The binder covers a mixed patch of KdsC, the 3-deoxy-D-manno-octulosonate 8-phosphate phosphatase from an Elusimicrobiota bacterium. Most of the patch is helical. It offers greasy side chains, an exposed tryptophan, and acidic and basic groups lying close together. The binder is a nanobody, and each chain is numbered sequentially from its first residue.

Target sequence: MKKQDAAKRAKKIKLVLMDVDGVLTDGHMYHVPGPEGHMVEFKGFHALDGIGLRLLRVFGVQTGVITGRRSPATEGRARSLGMRYIFMGFLAKVPPYEKILAQAGVKPEEVAYIGDDWTDIPVMNRIGLACAPANAVPEVKKKAHYVSLQRGGSGAVREICEFILKSQGRWPRVMEMVESGQWDPLPRETPVVENAHH
Starting binder sequence: QVQLVESGGGLVQPGGSLRLSCVASGFTSSGEYINWFRQAPGKEREFVAGVDLGDGSTYYADSVKGRFTVSRDDAKNTVYLQMNSLKPEDTGVYYCKRLNFWTLRGLWGQGTQVTVSS

Structure prediction before any mutation:
Amino acid sequence: MKKQDAAKRAKKIKLVLMDVDGVLTDGHMYHVPGPEGHMVEFKGFHALDGIGLRLLRVFGVQTGVITGRRSPATEGRARSLGMRYIFMGFLAKVPPYEKILAQAGVKPEEVAYIGDDWTDIPVMNRIGLACAPANAVPEVKKKAHYVSLQRGGSGAVREICEFILKSQGRWPRVMEMVESGQWDPLPRETPVVENAHH
Amino acid sequence: QVQLVESGGGLVQPGGSLRLSCVASGFTSSGEYINWFRQAPGKEREFVAGVDLGDGSTYYADSVKGRFTVSRDDAKNTVYLQMNSLKPEDTGVYYCKRLNFWTLRGLWGQGTQVTVSS
């Protein structure tokens, strides 16, 4: 029943926005010593998410991130994934969401958002399909229409991509592309990259 | 070692029914799919129907929606394709394929012939 409602919402999705830490990553802060004694942060991203996000792009579903943190690792990963919107350093996520909405030319009910923490709730209240990874805080899970069985950084985004594509009736074509080995190339897009104030 | 064995093909009149079986040793739930494909003489192999073994969701090509149903019996490691209201255009060799969507590796069965004719 809850899954049927989420599937009806997923049919309308043209844009998927997501947090980074705890969604594309496991949420841990990893550091290593740098050459001059400074600590360097790195992030771990799950390879499975890449195929899911590429498949969204094949079917014309745009993707992007809104994160409260600035990170070269985040920008690098989002660019390699072909994400259209890369918005970093925004703790208040509604203003960047509204800017993205206007630029994408989509309606709020055509947006999915994947979030794991309290800062995601204002956007999740404003979109058509709210999603959460297994590690999301209880308040976020209560707001979500779809809660992944997988954790962030461990396939949650992949599962949500698959759910959206299955709900849109795309899965027979996905299986045909996998069988043929012919993965459609996408035209390059110049991403919209915005960093909040320093 | 993973093996796939199809059975249940045969000759049937238009409007009839058949149930195909695909027995797959080593059933797993994560990232695994069982898909049915078919190939008519002189045509390319086409997707028919399938199941995500992880969440049980099923999906169908438009040409078979409402007539074919995929089901599974995990205790027997078997996926079934129930084919109702068969038409001559459903004629072909039917293959089950086990696909691991994490590795993109798959294994084909040997196929079973389905013939729909008067």

In the starting model, the binder's Tyr33 and Tyr59 meet the target's Trp171, while Asp52 pairs with the target's Lys166. The binder's Phe101 lies among Arg158, Glu162, Trp171, Val174, Met175 and Val178 of the target, and Trp102 reaches its Leu48.

Nothing here was measured: a structure prediction model scores each modelled interface, and that score, not a laboratory assay, settles every label. Whether any of these designs really binds is unknown. Each round starts from the parent sequence, the best design so far.

## Round 1: positions 101 and 104

Problem: Two CDR3 mutations, p.Phe101Tyr and p.Leu104Phe, are made together. What happens to the predicted complex?

Solution: The pair is predicted to be neutral, so the parent sequence stays. Phe101 loses most of its broad packing, and Tyr101 touches only the target's Arg158. Phe104 still packs against the target's Val178, as Leu104 did. Elsewhere, the binder's Tyr33 loses its contacts with the target's Lys166, while Ser57 gains a hydrogen bond to that lysine. Gains and losses may roughly offset each other, though the contacts alone don't prove it.

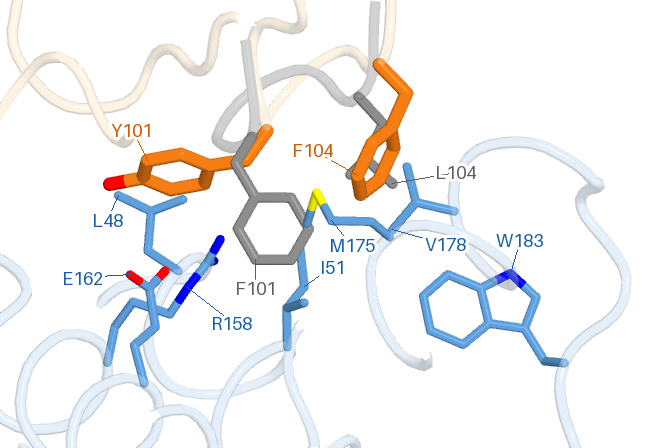
Close-up of p.Phe101Tyr and p.Leu104Phe, with the old side chains gray, the new ones orange and target residues, including Arg158 and Val178, blue. Throughout, dashed lines are the polar contacts of just the one model drawn; some don't hold up in repeat predictions, and the text doesn't count them.

## Round 2: positions 52 and 59

Problem: In CDR2, p.Asp52Asn and p.Tyr59Leu are combined. Does the complex tolerate them?

Solution: The double mutant is strongly disfavored by the calculation, and the parent sequence is kept. There, Asp52 forms a salt bridge with the target's Lys166, despite also sitting near the like-charged Glu162, and Tyr59 packs on the target's Trp171. The model finds no dependable placement for the variant, so its new contacts can't be read. Asparagine lacks the charge for the salt bridge and leucine lacks an aromatic ring; either loss could contribute, and this round doesn't separate them.

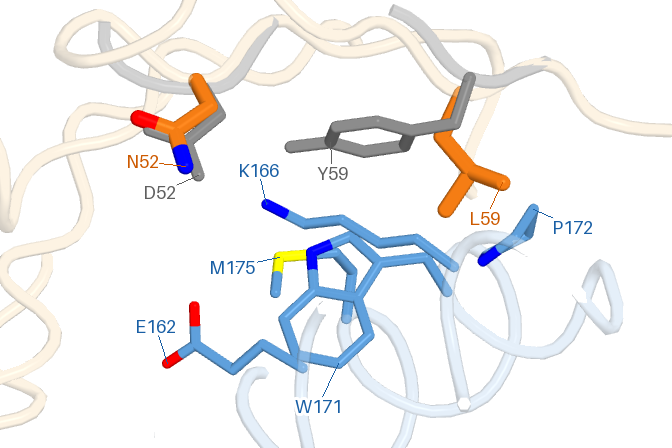
Close-up of p.Asp52Asn and p.Tyr59Leu, the variant laid onto the parent's pose, with the target's Glu162, Lys166 and Trp171 among the residues drawn.

## Round 3: position 57

Problem: Ser57, also in CDR2, makes only a marginal contact with the target's Lys166. What does p.Ser57Pro do?

Solution: This mutation is predicted to destabilize the complex, and the parent sequence carries on. The lost contact is slight, yet the variant has no reliably modelled position on the target. Proline removes serine's hydroxyl and stiffens the backbone, which may disturb the loop; the sparse contacts can't confirm this.

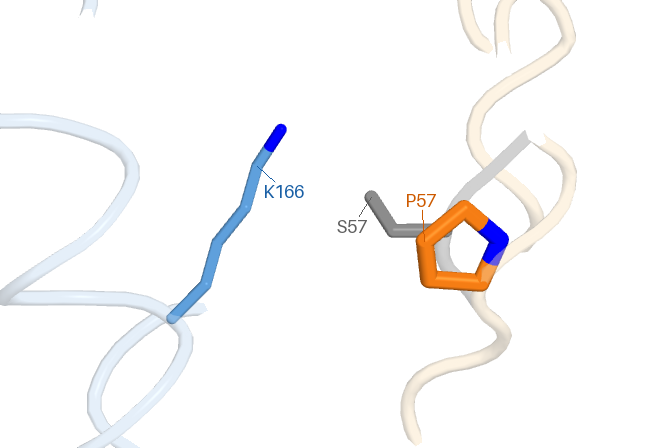
Close-up of p.Ser57Pro beside the target's Lys166.

## Round 4: positions 57 and 59

Problem: Now p.Ser57Arg and p.Tyr59Glu bring two charged side chains into CDR2. How does the pair fare?

Solution: Together they are predicted to destabilize the complex strongly, so neither is carried forward. In the parent sequence, Ser57 lies at the edge of the target's Lys166 and Tyr59 packs on its Trp171. No trustworthy pose replaces that arrangement. A plausible reason is that glutamate can't supply the aromatic surface tyrosine offers to Trp171, but Arg57 changes at the same time and may share the blame.

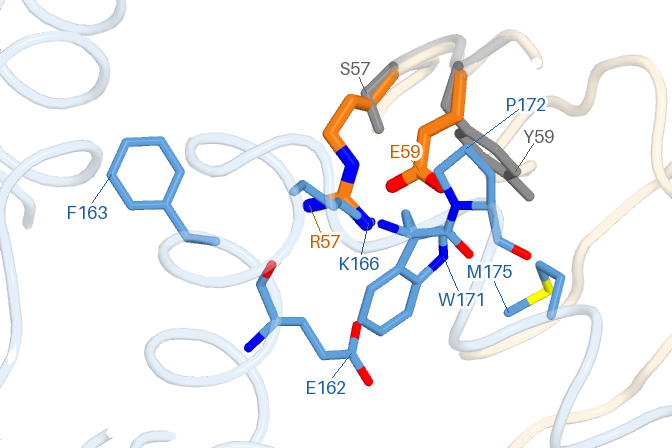
Close-up of p.Ser57Arg and p.Tyr59Glu, the variant laid onto the parent's pose, with the target's Glu162, Lys166 and Trp171 among the residues drawn.

## Round 5: positions 33 and 101

Problem: One mutation in CDR1, p.Tyr33Lys, joins one in CDR3, p.Phe101Ile. Can the interface absorb both?

Solution: The calculation strongly disfavors the combination, and the parent sequence remains. Its Tyr33 hydrogen-bonds to the target's Glu162 and Lys166 and packs on Lys166 and Trp171. Its Phe101 packs widely and makes a backbone hydrogen bond to the target's Arg158. The variant's pose is too uncertain to show what survives. Lysine gives up tyrosine's ring and puts a positive charge near Lys166, a likely handicap, but the share due to Ile101 is unknown.

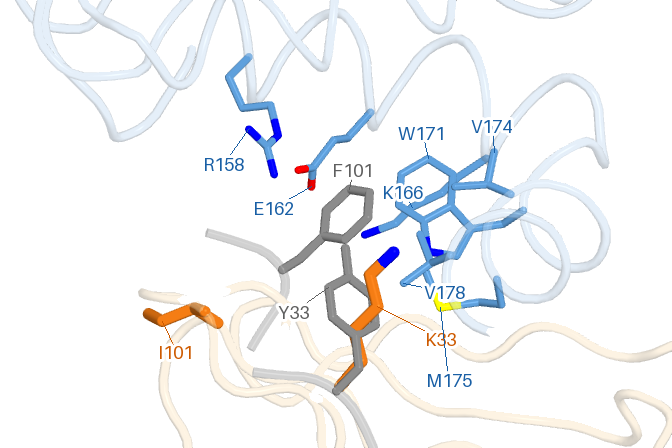
Close-up of p.Tyr33Lys and p.Phe101Ile, the variant laid onto the parent's pose, with the target's Arg158, Glu162, Lys166 and Trp171 among the residues drawn.

## Round 6: position 33

Problem: Glutamine can hydrogen-bond but has no ring. Is p.Tyr33Gln, made alone, an adequate substitute?

Solution: By itself, p.Tyr33Gln is predicted to destabilize the complex strongly, and the parent sequence is retained. The tyrosine both hydrogen-bonds to the target's Glu162 and Lys166 and packs on Lys166 and Trp171. With glutamine, the model no longer commits to a binding position. The inference is that polarity without an aromatic ring is not enough here.

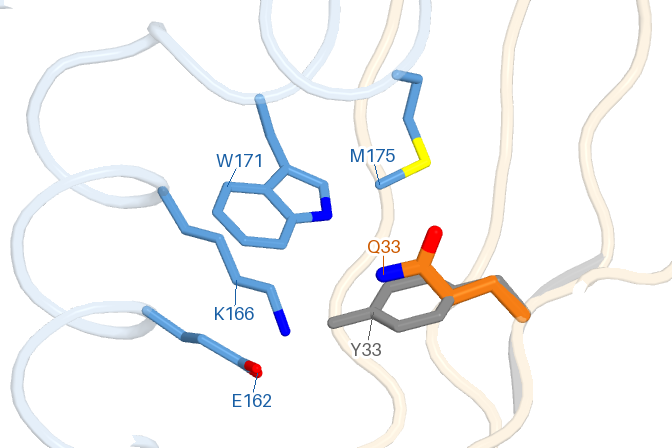
Close-up of p.Tyr33Gln, the variant laid onto the parent's pose, near the target's Glu162, Lys166, Trp171 and Met175.

## Round 7: position 102

Problem: Trp102, in CDR3, packs on the target's Leu48. What follows from p.Trp102Asn, which swaps a large aromatic side chain for a small polar one?

Solution: The mutation is predicted to stabilize the complex, and Asn102 enters the parent sequence. Asn102 still touches the target's Leu48. Meanwhile, the binder's Tyr33 gains packing on the target's Met175, and Tyr59 gains packing on its Pro172. The smaller side chain may let these tyrosines settle better, but the contacts only suggest this.

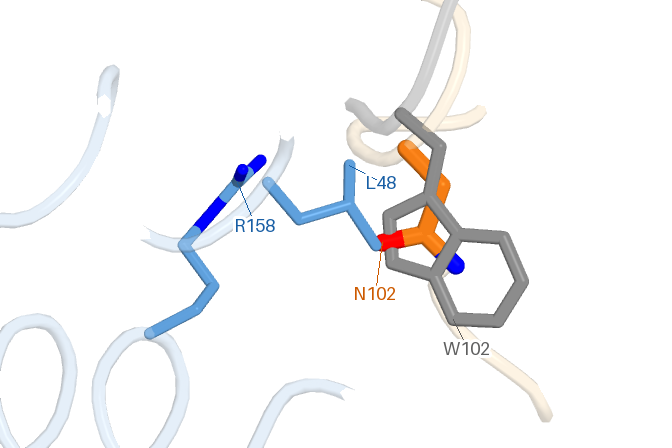
Close-up of p.Trp102Asn, with the target's Leu48 and Arg158.

## Round 8: position 33

Problem: With Asn102 in place, p.Tyr33Asn tests another small polar residue in CDR1. Does the new parent sequence tolerate it?

Solution: It is strongly disfavored by the calculation, so Tyr33 stays. In this parent sequence, that tyrosine hydrogen-bonds to the target's Glu162 and Lys166 and packs on Lys166, Trp171 and Met175. The asparagine variant yields no pose worth reading. As with glutamine, the missing ring is the simplest inferred cause.

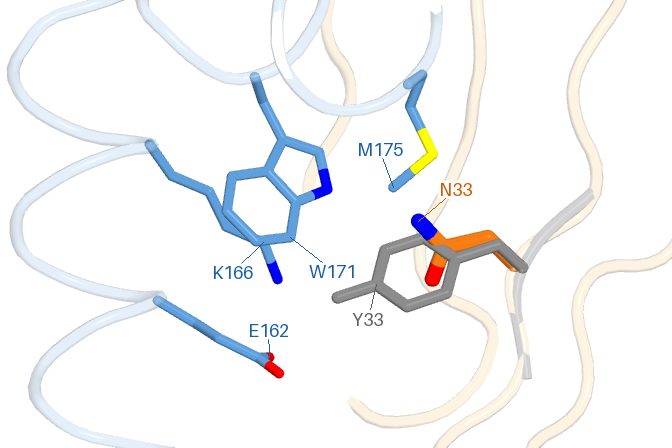
Close-up of p.Tyr33Asn, the variant laid onto the parent's pose, near the target's Glu162, Lys166, Trp171 and Met175.

## Round 9: position 104

Problem: Leucine and isoleucine are equally greasy and equal in size, but branch differently. What does p.Leu104Ile do in CDR3?

Solution: This exchange is predicted to destabilize the complex, and Leu104 is kept. Ile104 still packs on the target's Val178, so the direct contact survives. The losses are next door: the binder's Phe101 no longer packs on the target's Trp171, nor Asn102 on its Leu48. The altered side-chain shape may unsettle the neighboring loop residues.

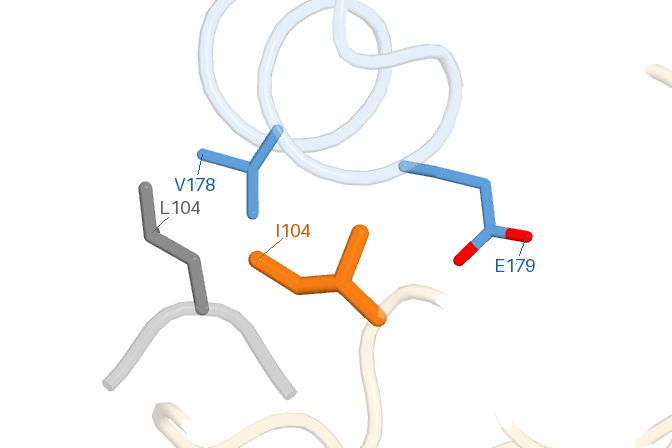
Close-up of p.Leu104Ile, the old binder laid onto the new pose, with the target's Val178 and Glu179.

## Round 10: positions 59 and 101

Problem: Consider p.Tyr59Asn in CDR2 together with p.Phe101Trp in CDR3. One removes a ring; the other enlarges one. What is the net effect?

Solution: The pair is predicted to destabilize the complex strongly, leaving the parent sequence unchanged. Its Tyr59 packs on the target's Trp171 and Pro172, and Phe101 contacts a broad stretch from Arg158 to Val178. The variant can't be placed with assurance. Asparagine's lack of an aromatic surface for Trp171 is one likely cause, but the larger Trp101 could matter too.

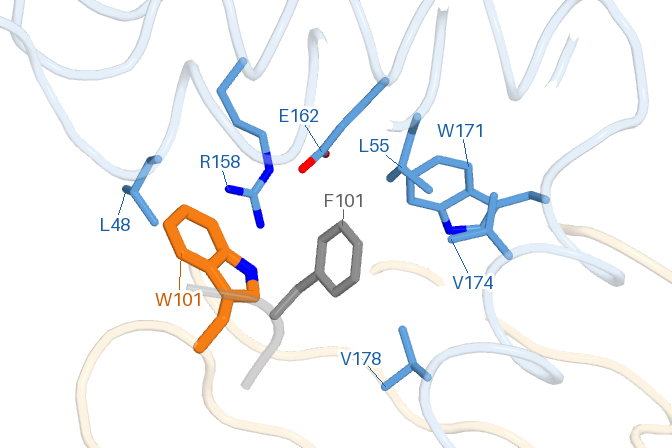
Close-up of p.Phe101Trp, the variant laid onto the parent's pose, with the target's Arg158, Glu162, Trp171 and Val178 among the residues drawn.

## Round 11: positions 101 and 102

Problem: Next come p.Phe101Arg and p.Asn102Phe, side by side in CDR3. Does trading a greasy residue for a charged one, and a polar one for a ring, help or hurt?

Solution: The double mutant is predicted to stabilize the complex, and both changes join the parent sequence. Arg101 gives up Phe101's wide packing but gains a salt bridge with the target's Glu162, and its backbone still hydrogen-bonds to the target's Arg158. Phe102 packs on the target's Leu48. The binder's Leu104 also picks up the target's Ile51 and Trp183, while Tyr33 loses Met175. Opposite charges at position 101 offer a reasonable explanation, but the two mutations aren't separated.

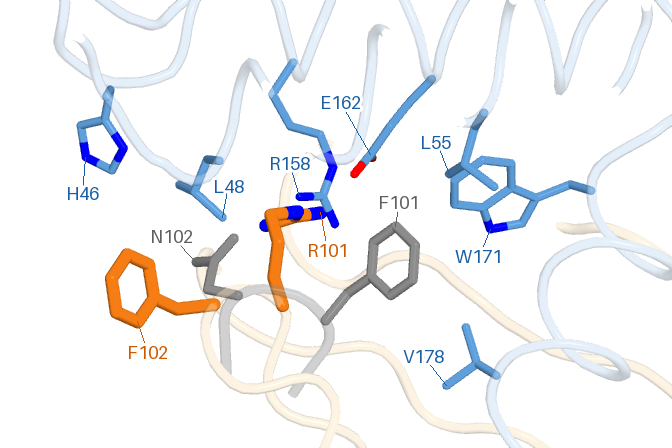
Close-up of p.Phe101Arg and p.Asn102Phe, with the target's Leu48, Arg158 and Glu162 among the residues drawn.

## Round 12: position 52

Problem: Asp52 pairs with the target's Lys166 but also lies near its Glu162. Would an uncharged, greasy side chain, p.Asp52Ile, be better?

Solution: The calculation strongly disfavors p.Asp52Ile, and Asp52 remains. The salt bridge with Lys166 has no equivalent for isoleucine, and the model offers no secure pose for the variant. Losing that attraction probably outweighs any relief from the like charge of Glu162.

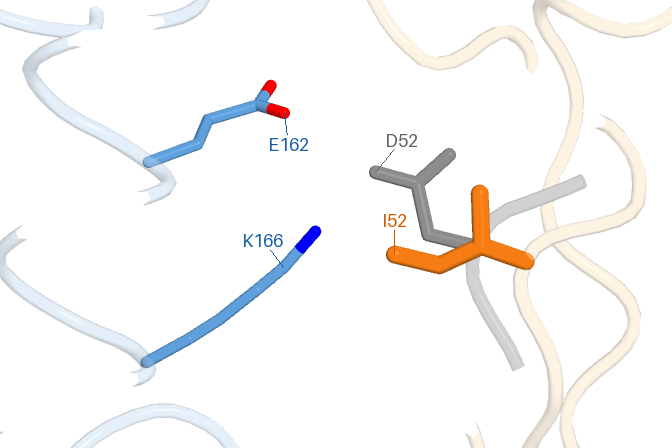
Close-up of p.Asp52Ile, with the target's Glu162 and Lys166.

## Round 13: position 52

Problem: Asparagine resembles aspartate in size but carries no charge. What does p.Asp52Asn do alone?

Solution: Even this conservative mutation is predicted to destabilize the complex strongly, so the parent sequence holds. Once more, the salt bridge with the target's Lys166 is at stake and the variant's placement is unreliable. Since size barely changes, the negative charge itself seems to matter. The result also shows that, in this parent sequence, p.Asp52Asn is damaging without any change at Tyr59.

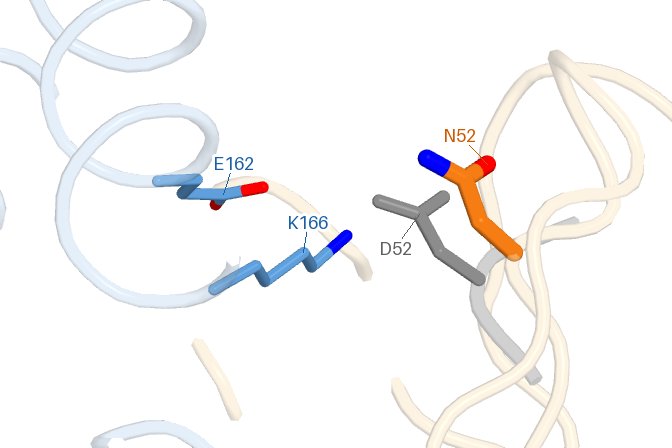
Close-up of p.Asp52Asn, with the target's Glu162 and Lys166.

## Round 14: positions 101 and 102

Problem: Two tyrosines are introduced in CDR3 through p.Arg101Tyr and p.Phe102Tyr. Can they take over from arginine and phenylalanine?

Solution: Together they are strongly disfavored by the calculation, and the parent sequence keeps Arg101 and Phe102. Arg101 forms a salt bridge with the target's Glu162, and Phe102 packs on the target's Leu48; neither contact can be traced in the variant's uncertain pose. Tyrosine can't replace arginine's positive charge, a probable factor, though the hydroxyl added at position 102 may also count.

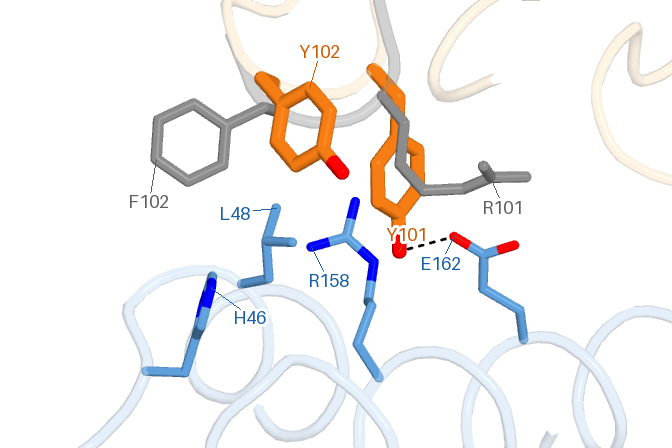
Close-up of p.Arg101Tyr and p.Phe102Tyr, with the target's His46, Leu48, Arg158 and Glu162.

## Round 15: position 104

Problem: Leu104 now packs on the target's Ile51, Val178 and Trp183. What happens when p.Leu104Val shortens it?

Solution: This mutation is predicted to stabilize the complex, and Val104 enters the parent sequence. That is surprising from the contacts, because Val104 keeps no steady touch with the target. Nearby, the binder's Arg101 gains packing on the target's Arg158 but also comes close to the like-charged Lys166. These changes don't fully explain the gain.

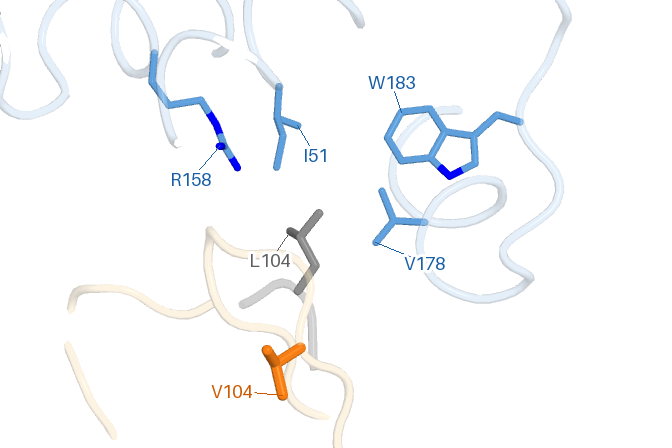
Close-up of p.Leu104Val, with the target's Ile51, Arg158, Val178 and Trp183.

## Round 16: positions 33 and 52

Problem: Finally for this parent sequence, p.Tyr33Glu and p.Asp52Glu place two glutamates near the target's Glu162 and Lys166. Is more negative charge useful?

Solution: The pair is predicted to destabilize the complex strongly, and the parent sequence stands. Its Tyr33 hydrogen-bonds to the target's Glu162 and packs on Trp171, while Asp52 holds the salt bridge with Lys166. No convincing arrangement emerges for the variant. Glu33 would lose the ring and bring a negative charge near Glu162, a likely penalty; what the longer Glu52 does alone stays unknown.

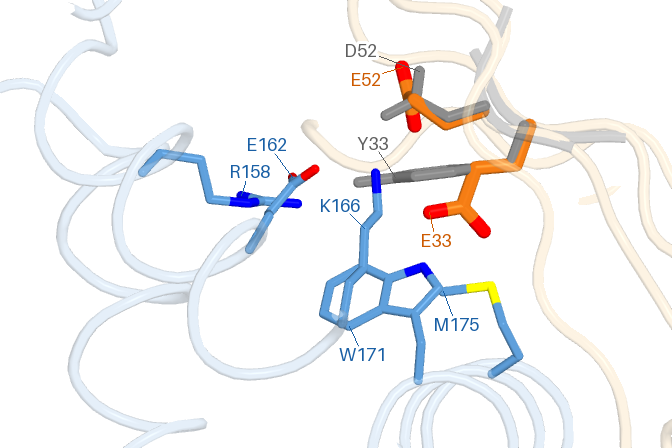
Close-up of p.Tyr33Glu and p.Asp52Glu, the variant laid onto the parent's pose, with the target's Glu162, Lys166 and Trp171 among the residues drawn.

## The final design

The best design carries Arg101, Phe102 and Val104, and is predicted to form a much more stable complex than the starting one.

Final binder sequence: QVQLVESGGGLVQPGGSLRLSCVASGFTSSGEYINWFRQAPGKEREFVAGVDLGDGSTYYADSVKGRFTVSRDDAKNTVYLQMNSLKPEDTGVYYCKRLNRFTVRGLWGQGTQVTVSS

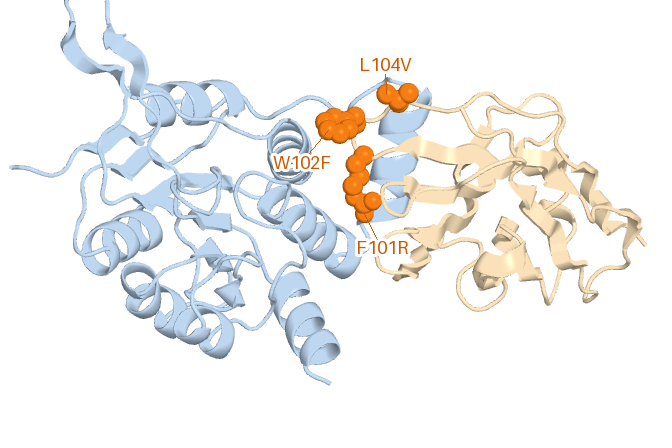
The whole final complex, with the target pale blue, the binder pale orange and the side chains that differ from the start shown as orange spheres.

## What this target wants from a binder

The predictions favor tyrosine at position 33, where an aromatic, hydrogen-bonding side chain meets the target's Glu162 and Trp171. Glutamine and asparagine each fail there alone in the calculation; lysine and glutamate do so only alongside other mutations. At position 52, they favor aspartate opposite Lys166: removing its charge is strongly disfavored, while glutamate remains untested by itself.

Tyr59 appears valuable for packing on Trp171, but every replacement came with a partner, so that lesson is tentative. Ser57 is best left alone: proline is disfavored, and arginine was tried only in a pair.

In CDR3, arginine at position 101 suits the acidic Glu162, and phenylalanine at 102 suits the greasy Leu48, though their benefit was seen only jointly. Asparagine at 102 also improved on tryptophan, so more bulk isn't automatically better. At position 104, valine is favored over leucine in the later parent sequence, whereas isoleucine is disfavored in an earlier one; the lesson may depend on the neighbors.

Around these positions, the final model's Phe47 and Leu99 pack on Met175, and Lys97 pairs with Glu179. None of these three was varied, so they are sensible residues to preserve rather than proven needs. Above all, the predictions advise against giving up the aromatic ring at 33 or the negative charge at 52.